The target was the penicillinase repressor of Lacticaseibacillus paracasei, and the binder an antibody Fv. The site was a helical face bearing arginine and lysine side chains, with the strands and loops beside it.

Target sequence: MKIGMLTKRELQIMQILWNSATALSVREITSLSDNLSQNTVQAVLRKLLSEHVIEVDGIGQSGTVHTRNFIASLSQEDYFKKIMSPSALKNLVSHFIDSTTETSEIDELASLVREKQKDLRKNSK

Starting Fv: VH: EVQLVQSGAEVKKPGESLRISCKGSGYNFNDNWTEWVRQMPGKGLEWMGDILPRYSLINYSPSFQGHVTISADKSISTAYLQWSSLKASDTAMYYCARESYEGKKYDTYWGQGTLVTVSS VL: DIVMTQTPLSLPVTPGEPASISCKSSQSYDSDDDDDIFLTWYLQKPGQSPQLLIYWVSNRASGVPDRFSGSGSGTDFTLKISRVEAEDVGVYYCQNLGVETITFGQGTKLEIK

Predicted starting complex, target first:
Amino acid sequence: MKIGMLTKRELQIMQILWNSATALSVREITSLSDNLSQNTVQAVLRKLLSEHVIEVDGIGQSGTVHTRNFIASLSQEDYFKKIMSPSALKNLVSHFIDSTTETSEIDELASLVREKQKDLRKNSK
Amino acid sequence: EVQLVQSGAEVKKPGESLRISCKGSGYNFNDNWTEWVRQMPGKGLEWMGDILPRYSLINYSPSFQGHVTISADKSISTAYLQWSSLKASDTAMYYCARESYEGKKYDTYWGQGTLVTVSS
Amino acid sequence: DIVMTQTPLSLPVTPGEPASISCKSSQSYDSDDDDDIFLTWYLQKPGQSPQLLIYWVSNRASGVPDRFSGSGSGTDFTLKISRVEAEDVGVYYCQNLGVETITFGQGTKLEIK
């Protein structure tokens, strides 16, 4: 299946899943959304499962209801990389660099860039 | 074209086992929900459960959990509905259906139905 | 689990007249956007498999005449037929679609009187 733009509600749910350290149940996703009903969350998850955007990661129990936990299969960076132009993506990286205040983050990024430069120059020689 | 072809009508006695089938073609069976729906004579539609074959993800209506088994064979694009011990009250028409989300539209495609008659 | 309650259960109609079928959900759909409310309508004509009429409250399925329309919000949903034709005879069902459960209403039998 080709990745297209997510709908508004799909994106809301995916952002919840992308920001979570753990797989989430329908109830947890609904609670984190503030504005989606459980019925809406349930139906959107059904569609996202059929599209391979999410997967089932485990089965939990909450009260008297047997529930399943869901996790993103499509990563946030892969989604945005595919829908953004190369120039928009480059600008986003520049903005991230400009906005960071942690020297350790900048040092890590500089190291990644230097390693990439070495790889590219080695292959061109 | 999308087609769901169900196995033929069955006449059974109480206590016998039965497995009916639903073969889907013209779409990716593993990536699509297949529903099972019961219709007792003269009655309405009742959702029994469904399966998403890629994850072996099976849901049952509370009314049918423990009474039937839903399964699929991904290699032949076929879903199954199975009873280990039929009852007279299982006499009904059974439909399978596929959901489609293609093109940001929603559609459903239905099999022709399998009539199961259970009588002593 | 969600219960879908239809009224009326039997609906005799003179050809050419309008018809209206109500479906009430036991739980509210709290969304401003119809495309986030996964309520569908089906027609089962005599001797046939069910066929989809309306999806997501108000969207007509492919090939469905524009005399069929759906509407509603919260717990209350309506299917309307602006001018009933003889081919519209059958049983109409509303349905809630969820990830773990799907629920049909009891059905409304539309008959020509």
């Amino acid at each position: 299946m080709k990745i297209g733009m997510l709908t508004k509600r799909e994106l809301q749910i995916m952002q919840i899943l992308w920001n979570s350290a753990t797989a989430l149940s329908v109830r947890e996703i609904t609670s984190l959304s503030d504005n989606l009903s459980q019925n809406t969350v349930q139906a959107v998850l059904r569609k996202l499962l059929s599209e391979h955007v999410i997967e089932v990661d485990g089965i939990g129990q909450s009260g008297t209801v047997h529930t399943r936990n869901f996790i993103a299969s499509l990563s946030q960076e892969d989604y945005f990389k595919k829908i953004m132009s190369p120039s928009a993506l480059k600008n986003l990286v520049s903005h991230f660099i400009d906005s960071t205040t942690e020297t350790s983050e900048i040092d890590e990024l500089a190291s990644l860039v230097r390693e990439k430069q070495k790889d590219l120059r080695k292959n061109s020689k | 074209e999308v087609q769901l072809v169900q196995s033929g009508a069955e006449v059974k006695k109480p206590g016998e086992s039965l497995r009916i089938s639903c073969k889907g073609s013209g779409y990716n069976f593993n990536d699509n929900w297949t529903e099972w729906v019961r219709q007792m004579p003269g009655k309405g539609l009742e959702w029994m459960g469904d399966i998403l074959p890629r994850y072996s993800l099976i849901n049952y209506s509370p009314s049918f959990q423990g009474h039937v088994t839903i399964s699929a064979d991904k290699s032949i694009s076929t879903a199954y509905l199975q009873w280990s011990s039929l009852k007279a009250s299982d006499t009904a028409m059974y439909y399978c259906a596929r959901e489609s989300y293609e093109g940001k539209k929603y559609d459903t495609y239905w099999g022709q139905g399998t009539l199961v008659t259970v009588s002593s | 689990d969600i219960v879908m309650t239809q009224t009326p259960l039997s609906l005799p109609v003179t050809p050419g007249e309008p018809a209206s079928i109500s479906c009430k959900s036991s739980q509210s759909y709290d969304s401003d956007d119809d495309d986030d409310i996964f309520l569908t309508w089906y027609l089962q004509k005599p001797g046939q498999s069910p066929q989809l009429l309306i999806y997501w409250v108000s969207n007509r399925a492919s090939g469905v005449p524009d005399r069929f329309s759906g509407s509603g919000s919260g717990t209350d949903f309506t299917l309307k037929i602006s001018r009933v034709e003889a081919e519209d005879v059958g049983v109409y069902y509303c349905q809630n679609l969820g990830v773990e459960t799907i629920t049909f209403g009891q059905g409304t039998k539309l008959e020509i009187k």

Numbering runs sequentially along each chain. Antibody residues are marked heavy or light; the rest are the target's. Nothing was assayed: all structures and binding effects were model predictions. Each variant was compared with the template, the best design up to that point.

## Variant 1

Light D36->A (CDR-L1) replaced an aspartate that salt-bridged R9 and contacted T40, while light I102->V (CDR-L3) trimmed a residue grazing R46. Probably a neutral change for binding, by prediction; neither was kept. The alanine still packed on R9, and light D32 picked up the salt bridge, perhaps compensating.

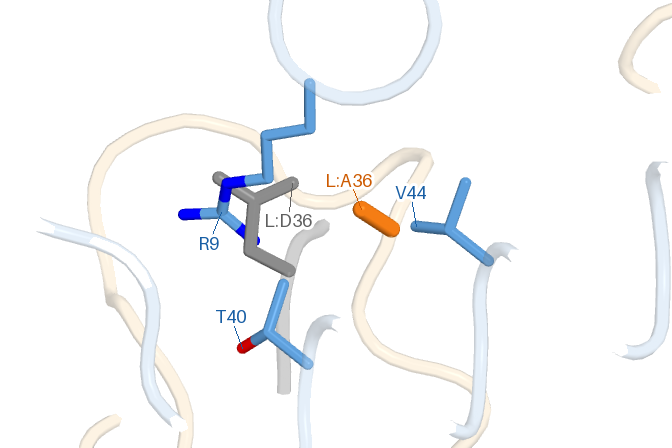
Light D36->A near R9, T40 and V44, with the old side chain gray, the new one orange and target residues blue. These views use one predicted model apiece and draw its polar contacts as dashes; the text goes by what most predictions agree on, which may be fewer bonds.

## Variant 2

Heavy L57->F (CDR-H2) enlarged a leucine resting on V56 and R68, and light D30->S (CDR-L1) uncharged a residue skimming S37. Honestly, the modelled double mutant looked like an improvement, and it became the template. The phenylalanine additionally reached L49 and F70, while the serine remained peripheral. Fuller hydrophobic packing was a plausible cause, though neither mutation was tried alone.

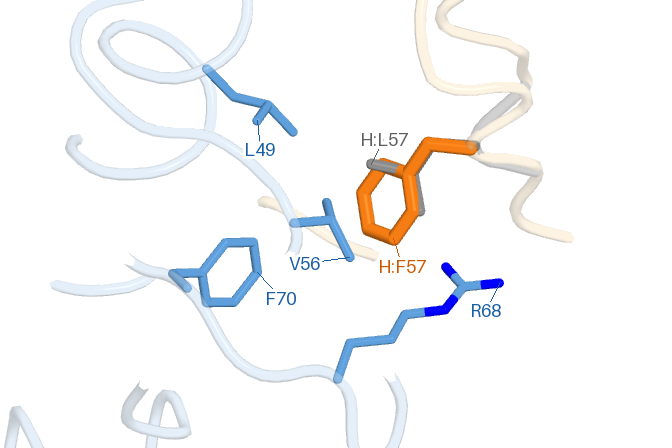
Heavy L57->F with L49, V56, R68 and F70.

## Variant 3

Heavy D50->Y (CDR-H2) replaced an aspartate salt-bridged to R46. The short version: much worse predicted binding. The tyrosine hardly met R46, and heavy F57 lost F70. Removing the arginine's charge partner and adding bulk probably both hurt.

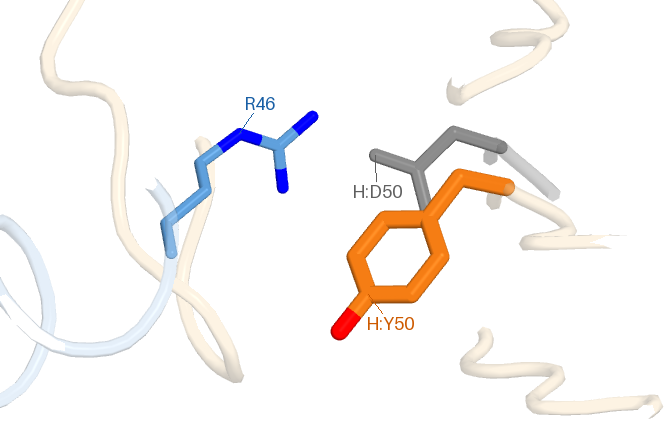
Heavy D50->Y beside R46.

## Variant 4

Heavy D50->W put tryptophan in place of the same R46 partner. The model said this greatly weakened the interface. No reliable pose emerged, but the result again suggested that this position needed a small acid.

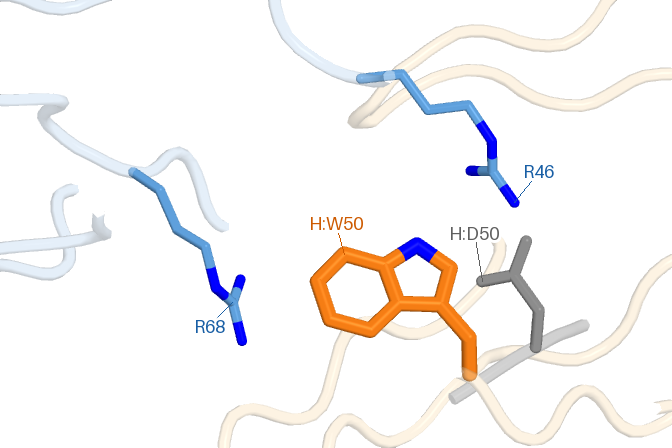
Heavy D50->W with R46 and R68.

## Variant 5

Light D33->Y (CDR-L1) changed a residue with no consistent target contact. Our calculations indicated that it was neutral toward complex formation, and the template stayed. The tyrosine found no lasting partner either, so its ring presumably had nothing to pack against.

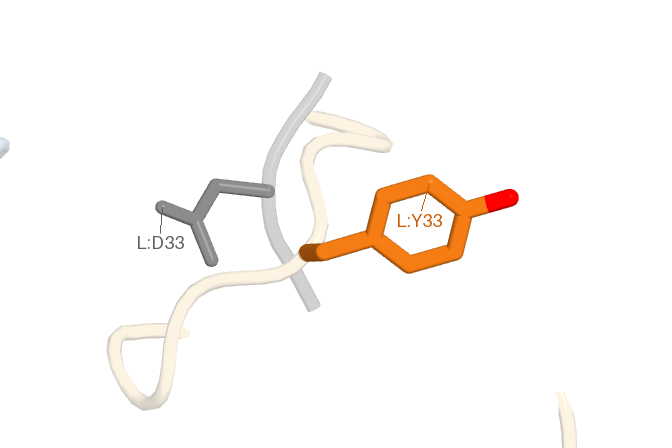
Light D33->Y, with the old binder overlaid on the new pose and no target residue close enough to draw.

## Variant 6

Heavy Y55->P (CDR-H2) removed a tyrosine that packed on L49 and E55 and hydrogen-bonded to H52 and the I54 backbone. Probably a neutral change, according to the model, and it was not adopted. The proline made no stable contact, suggesting that the tyrosine contributed less than its interactions implied.

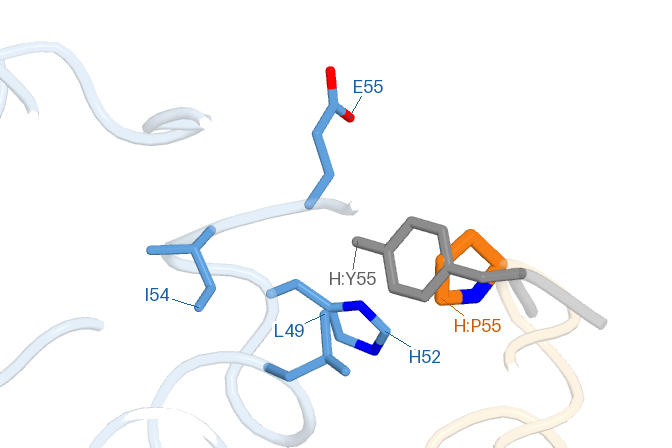
Heavy Y55->P near L49, H52, I54 and E55.

## Variant 7

Heavy N59->R (CDR-H2) replaced a hydrogen-bond partner of R68, and light D36->L a residue packed on R9. This mutant looked like a step backward in the predictions. The leucine still touched R9, but the arginine brought positive charge close to R46. Repulsion was a likely cause, although the leucine could not be excluded.

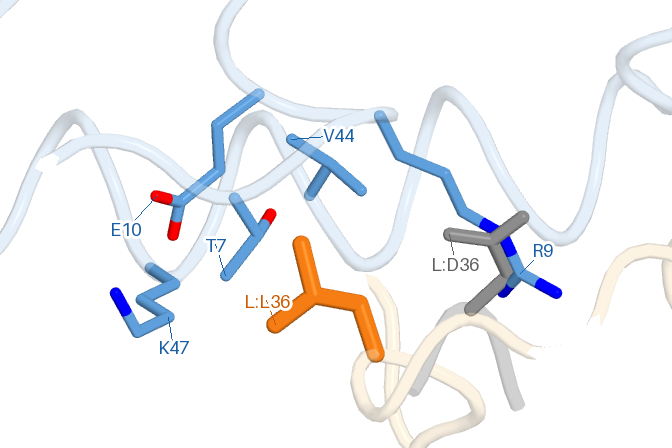
Light D36->L near T7, R9, E10, V44 and K47, with the old binder overlaid on the new pose.

## Variant 8

Heavy D31->Y (CDR-H1) replaced an aspartate that packed against and hydrogen-bonded to H52; light S28->Q (CDR-L1) lengthened a residue brushing N39. In short, likely worse binding, as computed. The tyrosine kept the packing without the hydrogen bond, and the glutamine's backbone bonded to S37. The lost H52 bond may have mattered, but the two effects were not separated.

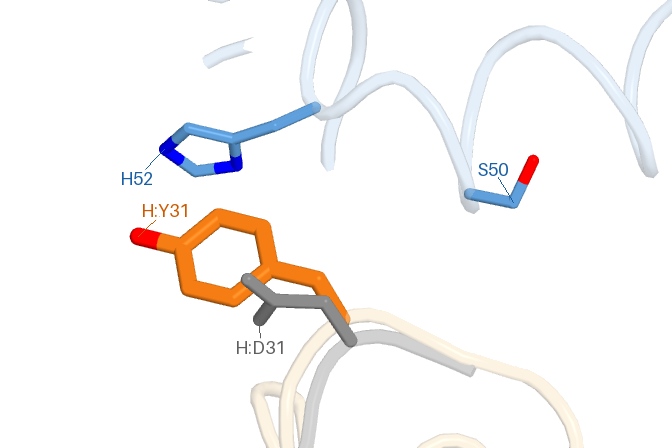
Heavy D31->Y with S50 and H52.

## Variant 9

Heavy Y106->F (CDR-H3) took the hydroxyl off a residue lacking steady target contact. The model said it strengthened the interface, and it joined the template. The phenylalanine also stayed clear of the target, so contacts did not explain the gain.

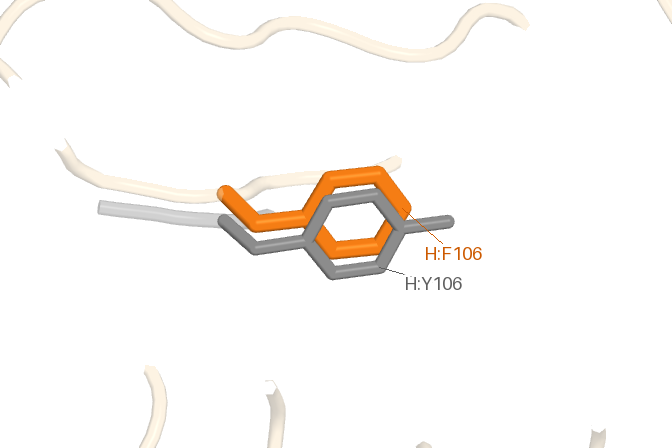
Heavy Y106->F, with no target residue near enough to draw.

## Variant 10

Heavy T108->S (CDR-H3) altered a residue with no regular target contact, and light T101->G (CDR-L3) one that just reached Q42. Our calculations indicated that the pair favored complex formation, and both were carried forward. Neither new residue made substantial contact, but light V99 and light E100 gained hydrogen bonds to Q42. Glycine may have let CDR-L3 settle closer, though the serine's share was unknown.

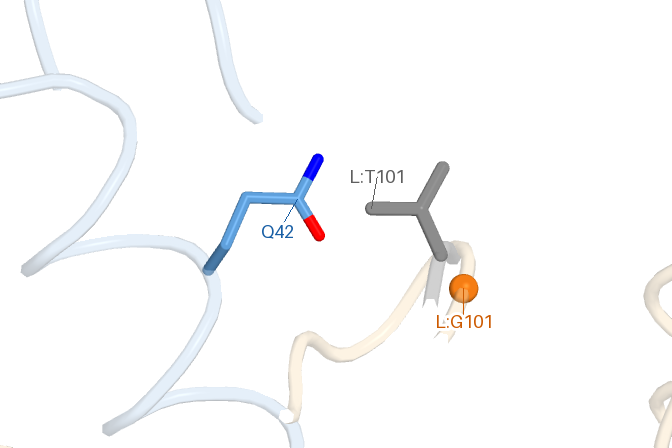
Light T101->G beside Q42.

## Variant 11

Heavy Y101->F (CDR-H3) changed a ring lying on K47, and light E100->V (CDR-L3) a glutamate that packed on and hydrogen-bonded to Q42. Probably a far worse binder, by prediction. The phenylalanine packed on R46 and K47, whereas the valine scarcely touched Q42, and light S30 lost bonds to N35 and S37. Weaker polar anchoring was a reasonable explanation, but the missing tyrosine hydroxyl could also have counted.

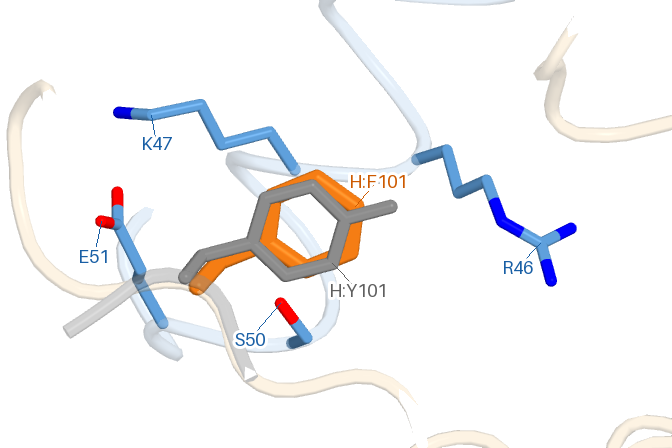
Heavy Y101->F with R46, K47, S50 and E51.

## Variant 12

Light S28->E added charge to a residue whose backbone now hydrogen-bonded to S37. Honestly, the modelled mutant looked like a wash, and the serine stayed. The bond persisted, presumably because it did not involve the side chain.

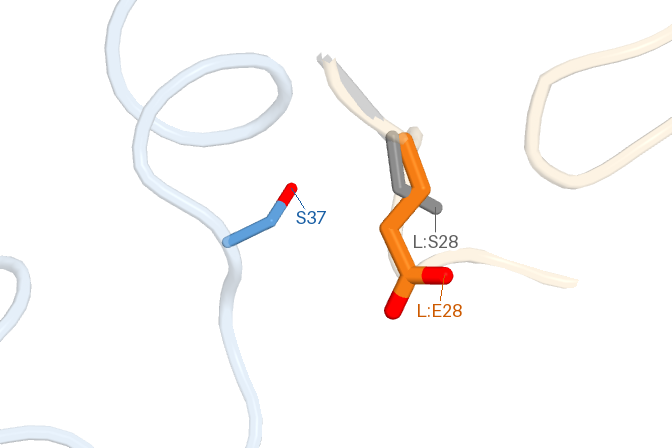
Light S28->E beside S37.

## Variant 13

Heavy F57->Y added a hydroxyl to the ring on L49, V56, R68 and F70, while light F38->G (CDR-L1) removed a ring covering A43 and K47. The short version: no predicted change in binding, so the template stood. The tyrosine kept all but R68, and the glycine only grazed A43. New backbone bonds, from heavy D31 to S50 and light D35 to K47, may have offset the losses.

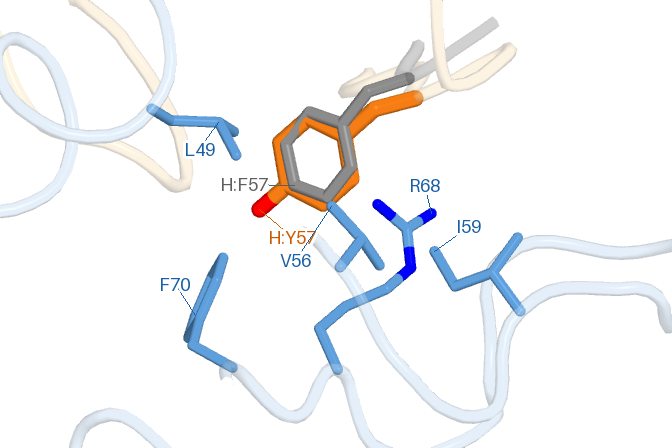
Heavy F57->Y with L49, V56, I59, R68 and F70.

## Variant 14

Heavy Y55->R replaced the tyrosine contacting L49, H52, I54 and E55. The model said this weakened the interface. The arginine bonded to H52 and salt-bridged E55, but left L49 and I54. Since proline had been tolerated with no steady contacts, the cost probably came from the arginine itself, perhaps its charge next to heavy R54.

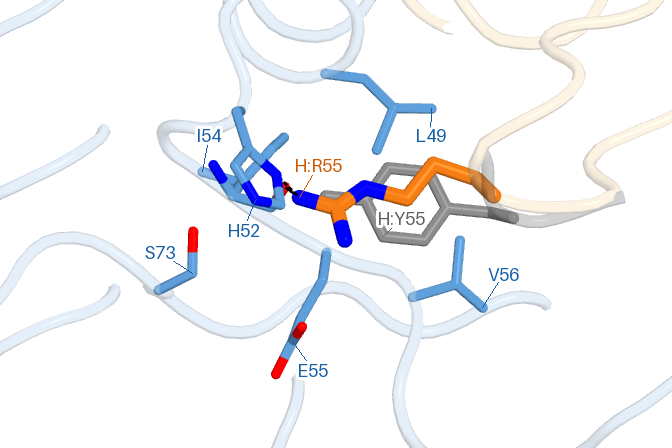
Heavy Y55->R near L49, H52, I54, E55 and V56.

## Variant 15

Light V99->L (CDR-L3) enlarged a valine nestled among Q42, L45, R46 and F70, its backbone bonded to Q42. Our calculations indicated that this disfavored complex formation. The leucine kept those neighbors but lost part of the Q42 hydrogen bonding, and heavy W33 came off L49. The pocket seemed too tight for the longer side chain.

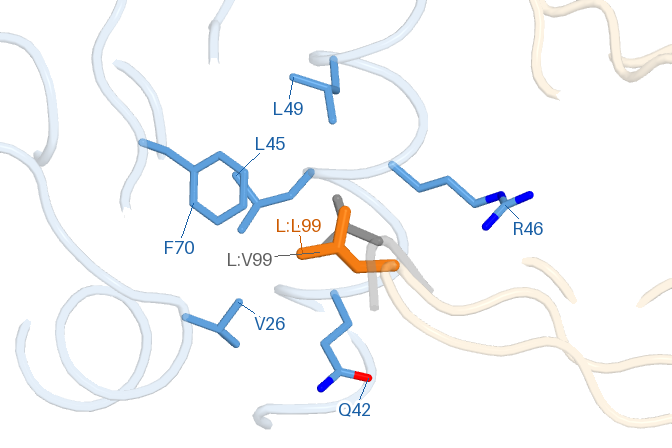
Light V99->L among Q42, L45, R46, L49 and F70.

## Variant 16

Heavy Y101->R and light F38->I replaced two rings packed on K47, the second also touching A43. Probably a much worse binder, going by the model, which found no dependable pose. An arginine near R46 and K47 could have been repelled, but neither mutation was isolated.

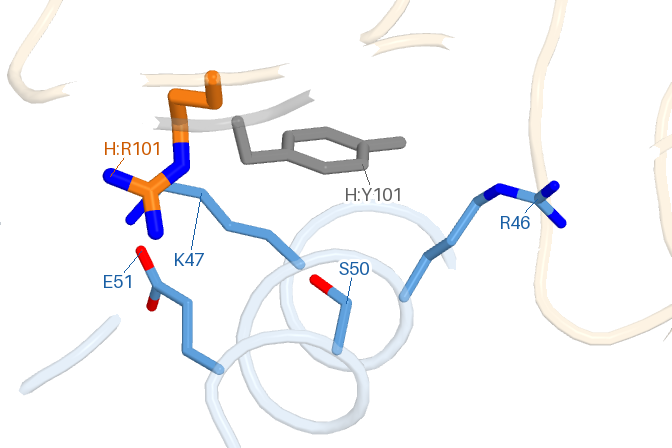
Heavy Y101->R with R46, K47, S50 and E51, the variant overlaid on the template's pose.

## Final design and target preferences

The best design was variant 10, carrying heavy L57->F, Y106->F and T108->S with light D30->S and T101->G. It was predicted to bind far better than the start, with moderate confidence in the modelled interface.

Final Fv: VH: EVQLVQSGAEVKKPGESLRISCKGSGYNFNDNWTEWVRQMPGKGLEWMGDILPRYSFINYSPSFQGHVTISADKSISTAYLQWSSLKASDTAMYYCARESYEGKKFDSYWGQGTLVTVSS VL: DIVMTQTPLSLPVTPGEPASISCKSSQSYSSDDDDDIFLTWYLQKPGQSPQLLIYWVSNRASGVPDRFSGSGSGTDFTLKISRVEAEDVGVYYCQNLGVEGITFGQGTKLEIK

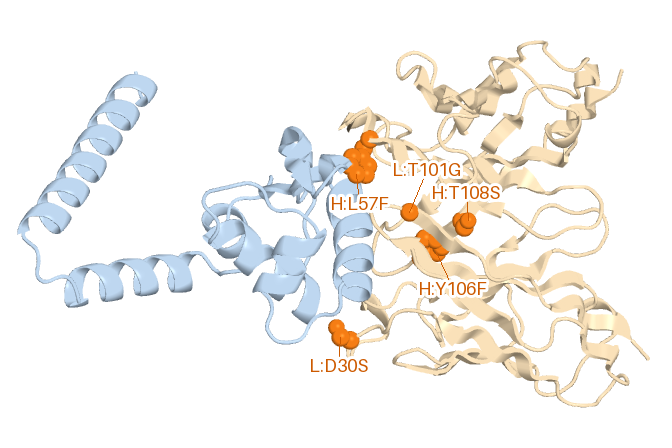
The final complex, with the target pale blue, the binder pale orange and side chains changed from the start as orange spheres.

The predictions favored an interface centered on R46, with acids at heavy D50 and heavy E99 and the ring of heavy W33 against it. Of these, only heavy D50 was varied, and bulky aromatics there were very costly. The hydrophobic patch of L49, V56 and F70 suited an aromatic at heavy 57, while the adjoining pocket preferred valine to leucine at light 99. The best model also had polar light E100 bonded to Q42, glycine beside it at light 101, serine at light 30 against S37 and T40, and heavy Y101 on K47, although these were only ever changed in pairs.

Light 28 and 33 appeared tolerant. The computed results argued against removing the charge partner of R46, crowding light 99, or introducing arginine near this basic face: every variant with a new arginine fared worse, even one that gained a salt bridge.